# Nanobody edits against an Acinetobacter NlpC/P60 domain-containing protein

Target, the NlpC/P60 domain-containing protein from Acinetobacter: MIEQLLNRERRADYDCQDFVNEAWELITGEDLAQRLLDHQNHRKLLERLDEPVSPCLVYFSSARYENHVGLFYSGKVLHLANAAQYVPLDLIFGFDQCEFYR

Starting nanobody, numbered sequentially rather than by an antibody scheme: QVQLQESGGGLVQAGGSLRLSCAASGTISSIKAMGWYRQAPGKEREFVAAILSDGSTYYADSVKGRFTISRDNAKNTVYLQMNSLKPEDTAVYYCAVRLPTRSIRVRPSYWGQGTQVTVSS

Modelled complex:
Amino acid sequence: MIEQLLNRERRADYDCQDFVNEAWELITGEDLAQRLLDHQNHRKLLERLDEPVSPCLVYFSSARYENHVGLFYSGKVLHLANAAQYVPLDLIFGFDQCEFYR
Amino acid sequence: QVQLQESGGGLVQAGGSLRLSCAASGTISSIKAMGWYRQAPGKEREFVAAILSDGSTYYADSVKGRFTISRDNAKNTVYLQMNSLKPEDTAVYYCAVRLPTRSIRVRPSYWGQGTQVTVSS
């Protein structure tokens, strides 16, 4: 199922959020962009998690002001760096913190 | 608190080999992951290879079959054996280390200074 995502590459019009939106819909059947709007409009709040669950969103941040997003799924993280990766969370270097949501 | 010392870079002709080393020192109780990233001129830093504490390895598609990551736990050292080198492998190679933390959410990154690899055609 997710193998079809692994050939994605970053482009001017396709970034880490676009990749996660696509992956979220493939895995859950839910439109993530709409889900995020529902959160912002207080219709259905995202739940902040102390530990990741499959599937959940992973928001990465660092002191250097860059933000990044991935999707935790079946023990690993789907995310788009320069190209798609599906790797354990510990292999995603370059960020000092992460938060989990669903 | 953690120092990373990289070595093994240099100039090599296409088809040649190099072996990079990265030794971690300082206040270290254990290491969860060690890996290599590279940055070519005009490009973003990209993943090359990594090895977890359980010995599992991960590689970028562009280097699979040509590069091998390994480690020496007694020396807290990771190696990257680079064979069949191509001009496209030319980059500054950075070592990275993941240490245990009290929380899965706090994930400081520890990086080396980088070592230049230049592959001439």

All structures and binding effects here are predicted by computation, not measured in a lab.

## CDR1, CDR2 and the ends of CDR3

The first design puts arginine in place of Lys32 in CDR1 and valine in place of Ala96 in CDR3. By the model, it is more likely to bind, and it becomes the running best. Arginine keeps lysine's salt bridge to target Asp90, while valine offers target Phe93 more hydrophobic surface than alanine. Either could help, even though binder Tyr37 loses its hydrogen bond to the backbone of target Leu91.

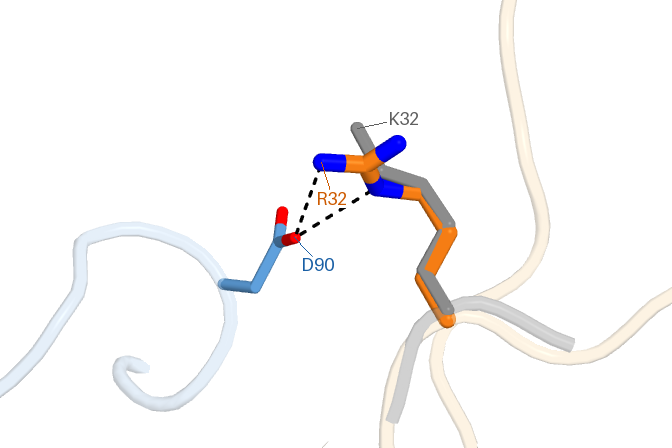
Arginine in place of Lys32 near target Asp90, with the old side chain gray, the new one orange and target residues blue. Dashes in these pictures mark polar contacts in a single prediction; only those that persist from model to model count as bonds in the text.

Phenylalanine in place of Tyr58 in CDR2, with alanine in place of Val96, makes binding less likely in the model. The ring still rests on target Pro88 and Leu91 but leaves Val87, and alanine gives target Phe93 a smaller partner. Binder Tyr37 regains its hydrogen bond, apparently without making up the difference.

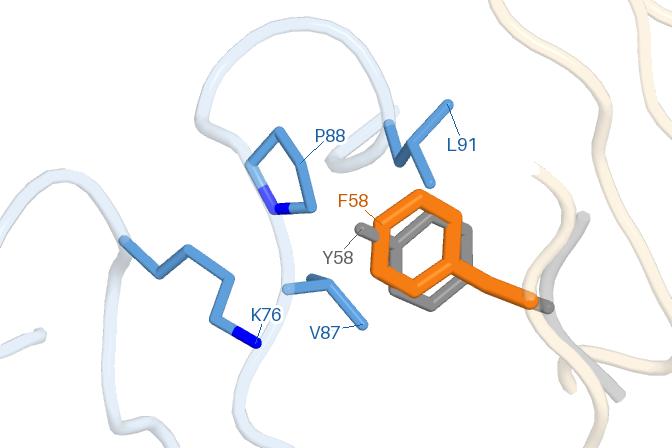
Phenylalanine in place of Tyr58, with target Lys76, Val87, Pro88 and Leu91.

The next design pairs alanine in place of Val96 with glutamate in place of Ser109, also in CDR3. It is less likely to bind, by the model. Glutamate keeps serine's contact with target Phe93 and its hydrogen bond to the Gly94 backbone, but binder Arg107 loses a salt bridge to target Asp90. That loss or the smaller side chain at 96 may be responsible.

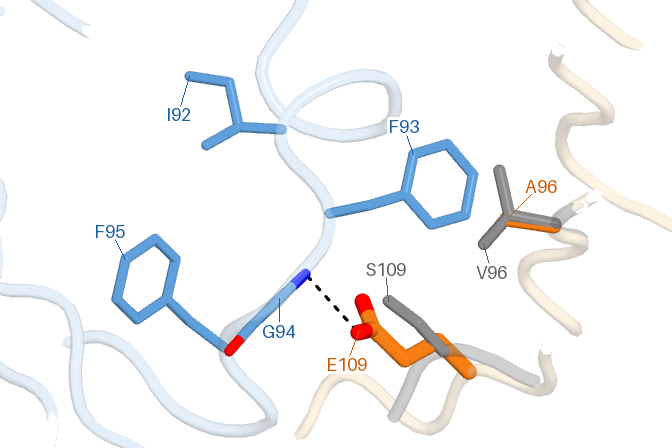
Glutamate in place of Ser109 and alanine in place of Val96, beside target Ile92 through Phe95.

## Facing the target loop from Pro88 to Gly94

With phenylalanine in place of Ala50 in CDR2 as its only edit, the nanobody is far less likely to bind, by the model. No reliable pose emerges. Alanine's methyl group sits directly against target Leu91, so there is probably no room for a ring.

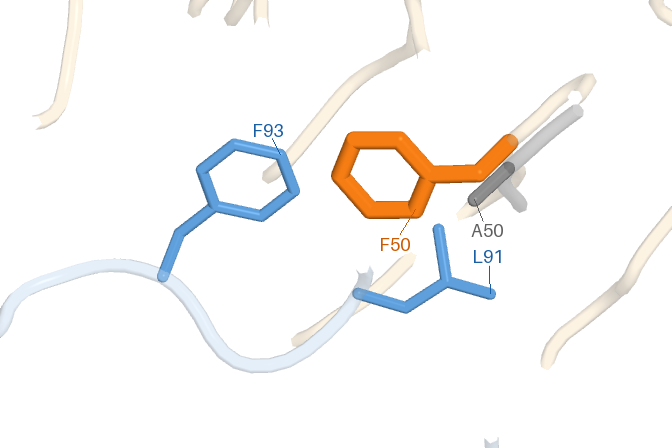
Phenylalanine in place of Ala50, with target Leu91 and Phe93.

Combining phenylalanine in place of Tyr58 with glutamate in place of Ser109 gives a design the model finds less likely to bind. Again the ring loses target Val87, and again binder Arg107 gives up its salt bridge to target Asp90, though it gains contacts with target Ile92, Asp96 and Gln97. Val96 is intact here, so shrinking it cannot be the only way to lose ground.

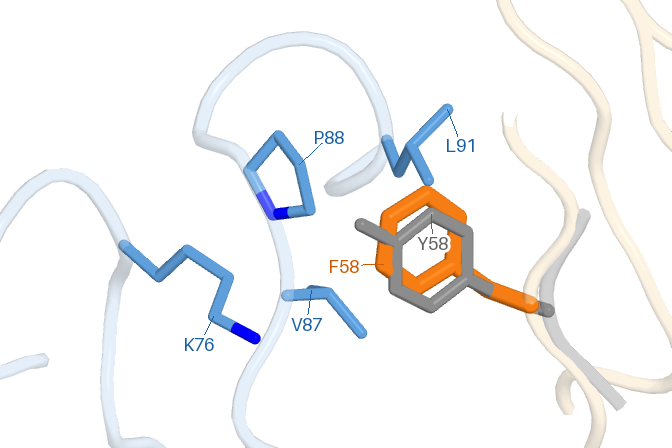
Phenylalanine in place of Tyr58, near target Lys76, Val87, Pro88 and Leu91.

Leucine in place of Arg98 in CDR3 leaves the design less likely to bind, by the model. Arginine donates hydrogen bonds to the backbone of target Asp90 and Ile92. Leucine still touches target Asp90 and Phe93, but its side chain has no donor, which suggests that filling the space is not enough. Binder Ser109 also loses its hold on target Phe93 and Gly94.

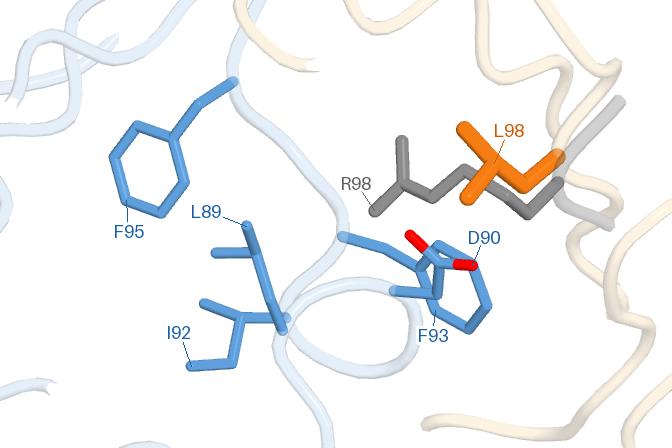
Leucine in place of Arg98, with target Asp90, Ile92 and Phe93.

Next come lysine in place of Arg98 and arginine in place of Ser109. The model rates this design far less likely to bind and cannot place it with confidence. Lysine keeps the charge but lacks the broad guanidinium group that can bridge backbone carbonyls, and a long arginine may fit poorly beside target Gly94. Their effects cannot be separated.

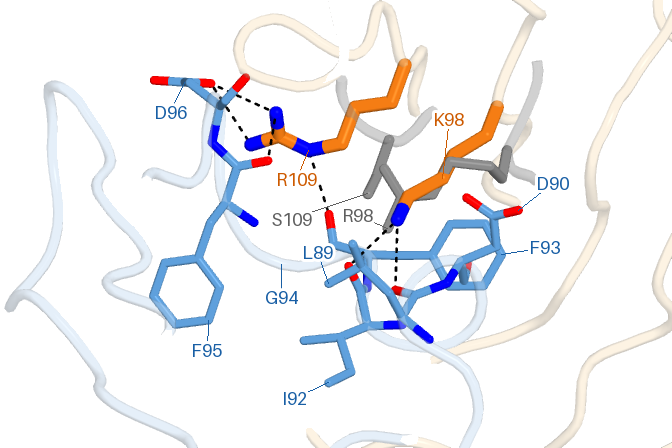
Lysine in place of Arg98 and arginine in place of Ser109, along target Asp90 and Ile92 through Asp96.

Another design has tryptophan in place of Leu52 in CDR2, phenylalanine in place of Tyr58 and glutamate in place of Ser109. It is more likely to bind, by the model, and all three edits enter the running best.

Tryptophan keeps leucine's contacts with target Pro88 and Leu91 and adds a hydrogen bond to Asp90, which its indole NH can supply and leucine cannot. Phe58 now reaches target Lys76 as well as Val87, and binder Tyr37 bonds to the backbone of target Leu91 and Phe93. The other two edits lost ground as a pair, so tryptophan makes the difference in this combination.

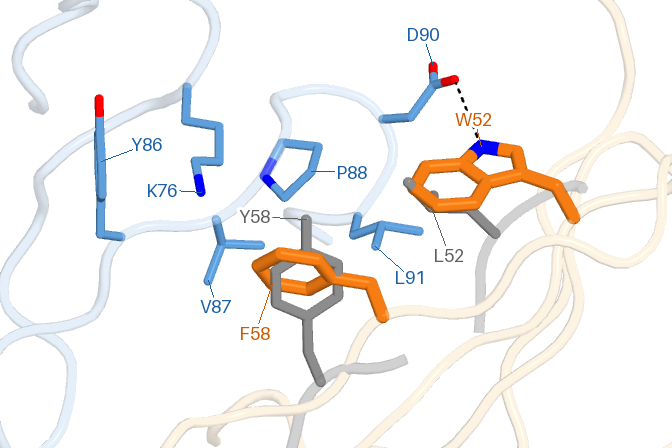
Tryptophan in place of Leu52 and phenylalanine in place of Tyr58, with target Lys76, Val87, Pro88, Asp90 and Leu91.

## CDR3 and position 58 of CDR2

Valine in place of Phe58, lysine in place of Arg98 and lysine in place of Arg105 together make binding far less likely, by the model. There is no trustworthy pose to inspect. In the running best, Arg105 forms a salt bridge with target Asp50 and hydrogen bonds to the backbone of Leu49 and Asp50. Lysines may not reproduce either arginine's bonds, and valine covers much less surface than a ring.

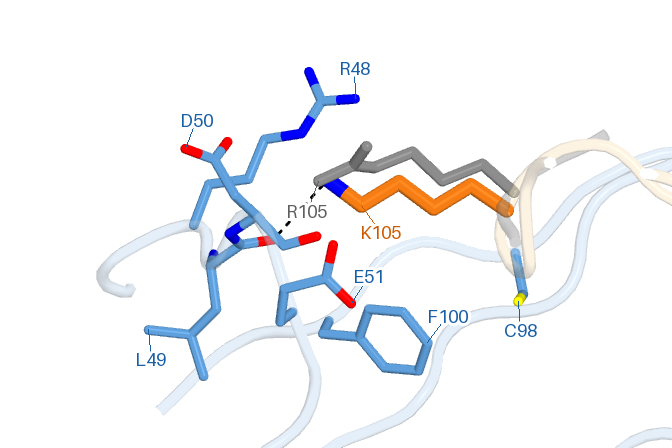
Lysine in place of Arg105, with target Arg48, Leu49, Asp50, Cys98 and Phe100.

A design with tryptophan in place of Phe58, tyrosine in place of Val96 and leucine in place of Ile104 is far less likely to bind, by the model. Its placement is uncertain. The larger rings could crowd target Leu91 and Phe93, while leucine branches differently from the isoleucine nestled against target Pro52, Leu89 and Phe100. Any of these could spoil the fit.

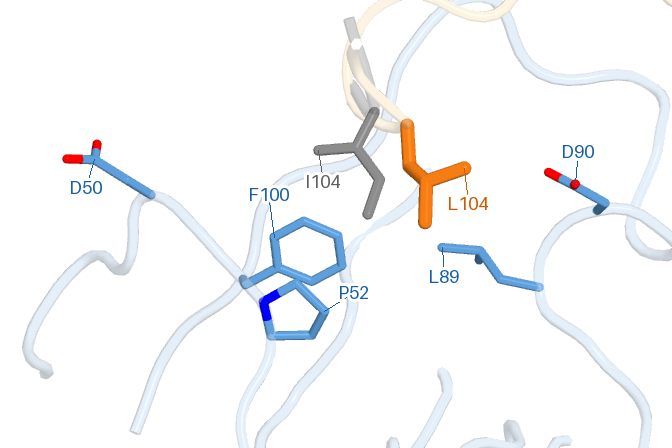
Leucine in place of Ile104, with target Pro52, Leu89 and Phe100.

Glutamine in place of Glu109, alone, yields a design the model considers far less likely to bind. Glutamine keeps the contact with target Phe93 and the hydrogen bond to the Gly94 backbone, and even adds one to the Phe95 backbone. The contacts do not explain the drop. The negative charge may matter in this background, although Glu109 forms no salt bridge with the target.

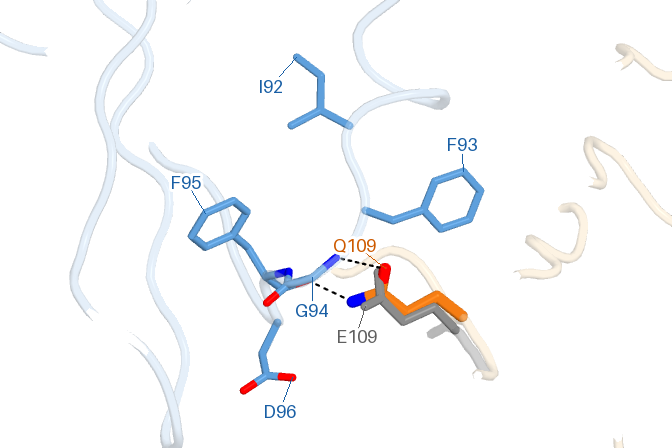
Glutamine in place of Glu109, beside target Phe93, Gly94 and Phe95.

Now take leucine in place of Phe58, threonine in place of Val106 and tyrosine in place of Glu109. By the model, binding is far less likely. The pose shifts: leucine only grazes target Gln85 and Leu91, while tyrosine spreads over target Phe93 through Phe95. Threonine, like valine, hardly meets the target. More binder residues gather around target Phe93, but Lys43 and Glu44 in the binder's framework let go of target Asn82, so the new contacts seem a poor trade.

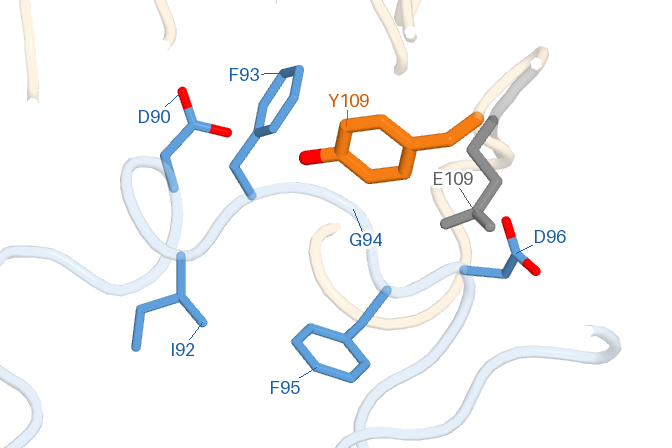
Tyrosine in place of Glu109 near target Phe93 through Asp96, with the old binder laid onto the new pose.

Alanine in place of Val96 plus isoleucine in place of Val97 is far less likely to bind, according to the model, which finds no dependable pose. Val96 lies against target Phe93, whereas Val97 only brushes it. Earlier designs held a pose with Ala96, so isoleucine may be disturbing the base of CDR3, but it is not tested alone.

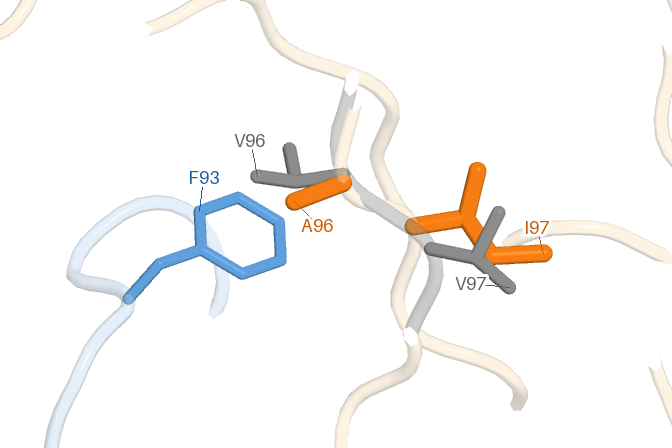
Alanine in place of Val96 and isoleucine in place of Val97, with target Phe93.

## The middle of CDR3 and the surrounding contacts

With aspartate in place of Ser103, the design is more likely to bind, by the model, and takes over as the running best. Neither side chain makes a lasting contact with the target. Nearby, binder Arg107 gains target Leu89 and Phe95, and binder Arg105 gains target Phe100 while losing its bond to the Leu49 backbone. Aspartate may steady this arginine-rich loop, though the contacts give no direct explanation.

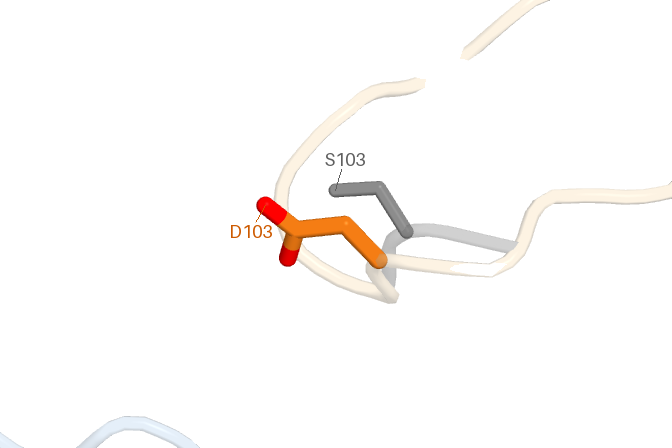
Aspartate in place of Ser103, with no target residue close enough to be drawn.

Phenylalanine in place of Arg32, tryptophan in place of Phe58 and asparagine in place of Arg107 leave the nanobody far less likely to bind, by the model. No convincing pose results. Phenylalanine cannot form the salt bridge to target Asp90. Asparagine is probably too short to replace Arg107, which lies along target Phe95 through Cys98 and bonds to the backbone of Leu89 and Ile92. The bulkier ring at 58 may contribute too.

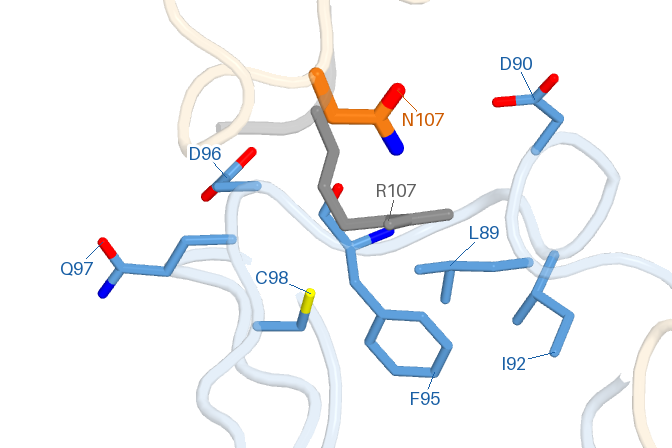
Asparagine in place of Arg107, laid onto the earlier design's pose, with target Leu89, Ile92 and Phe95 through Cys98.

For valine in place of Phe58, valine in place of Ile104 and asparagine in place of Glu109, the model says binding is far less likely. Each smaller side chain reaches less of the target. Val58 keeps only target Leu91, Val104 keeps only target Phe100, and Asn109 leaves target Phe93 and Gly94 to bond with the Phe95 backbone. The combined loss of packing is a plausible cause.

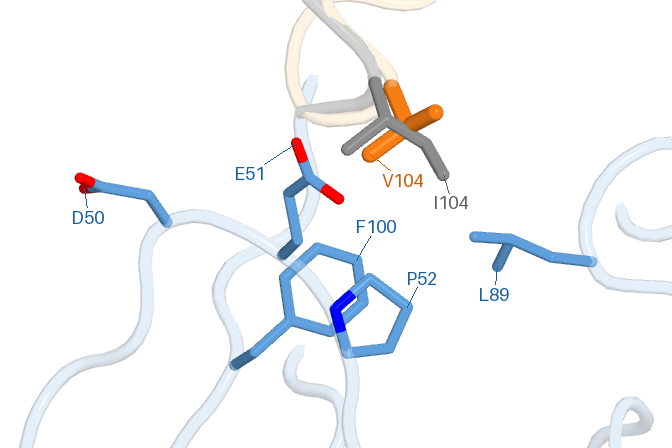
Valine in place of Ile104, with target Glu51, Pro52, Leu89 and Phe100.

A design carrying glycine in place of Arg32, lysine in place of Arg98 and methionine in place of Glu109 is far less likely to bind, by the model. It has no well-defined pose. Glycine removes the salt bridge to target Asp90, lysine may miss arginine's backbone bonds, and methionine drops the charge beside target Gly94. No single edit can be blamed.

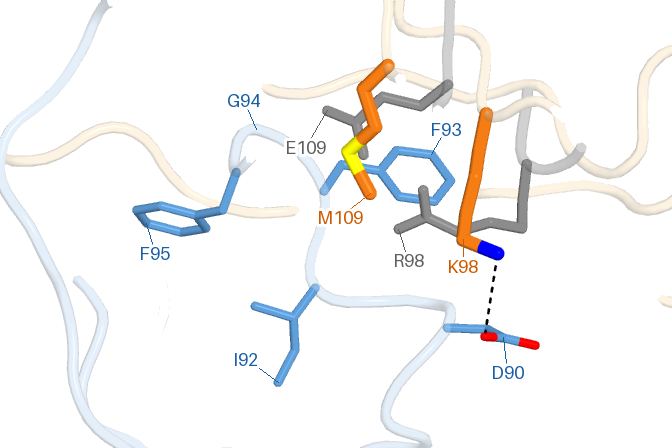
Lysine in place of Arg98 and methionine in place of Glu109, with target Asp90 and Ile92 through Phe95.

Leucine in place of Val96, asparagine in place of Arg98 and threonine in place of Ile104 make the design far less likely to bind in the model. The pose is again unresolved. Leucine may crowd target Phe93, asparagine probably falls short of the backbone that Arg98 reaches, and threonine brings a hydroxyl to the hydrophobic patch around target Leu89 and Phe100.

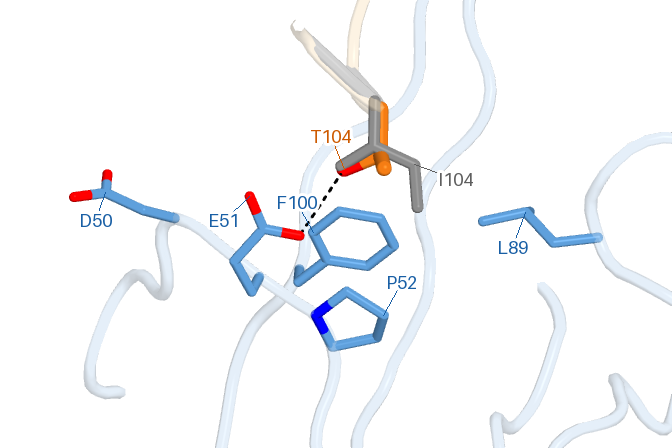
Threonine in place of Ile104, with target Glu51, Pro52, Leu89 and Phe100.

## The whole interface

The best design overall is the one that introduces Asp103, and it also carries Arg32, Trp52, Phe58, Val96 and Glu109. By the model, it is far more likely to bind than the starting nanobody, and its interface is predicted with confidence.

Its sequence: QVQLQESGGGLVQAGGSLRLSCAASGTISSIRAMGWYRQAPGKEREFVAAIWSDGSTFYADSVKGRFTISRDNAKNTVYLQMNSLKPEDTAVYYCVVRLPTRDIRVRPEYWGQGTQVTVSS

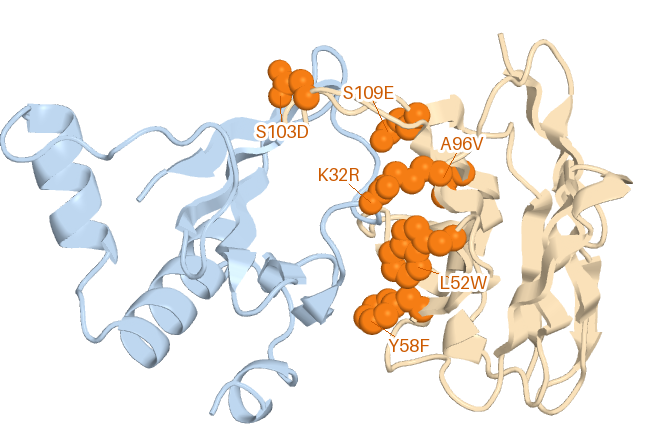
The final complex, with the target pale blue, the binder pale orange and side chains that differ from the start as orange spheres.

The predictions favor a binder that covers the target loop from Pro88 to Gly94 with closely fitted hydrophobic groups and hydrogen bond donors. Around target Leu91, that means a small Ala50 and a Trp52 that also bonds to target Asp90. Binder Arg98 supplies donors to the loop's backbone. Glutamate is preferred to glutamine at binder position 109, and aspartate to serine at 103, for reasons the contacts leave open.

Other preferences rest on combined edits and are less certain. They include a positive Arg32 at target Asp90, a phenylalanine-sized ring at 58, Val96 against target Phe93, and Ile104 against target Pro52, Leu89 and Phe100. Binder Arg105 and Arg107 reach the target with their side chains and also pair backbone to backbone with target Cys98 and Asp96, respectively.

The predictions argue against bulk at binder position 50, replacing Arg98, and combinations that shrink the side chains at 58 and 104. Even conservative swaps call for caution, since keeping a residue's size or charge does not ensure that predicted binding holds up.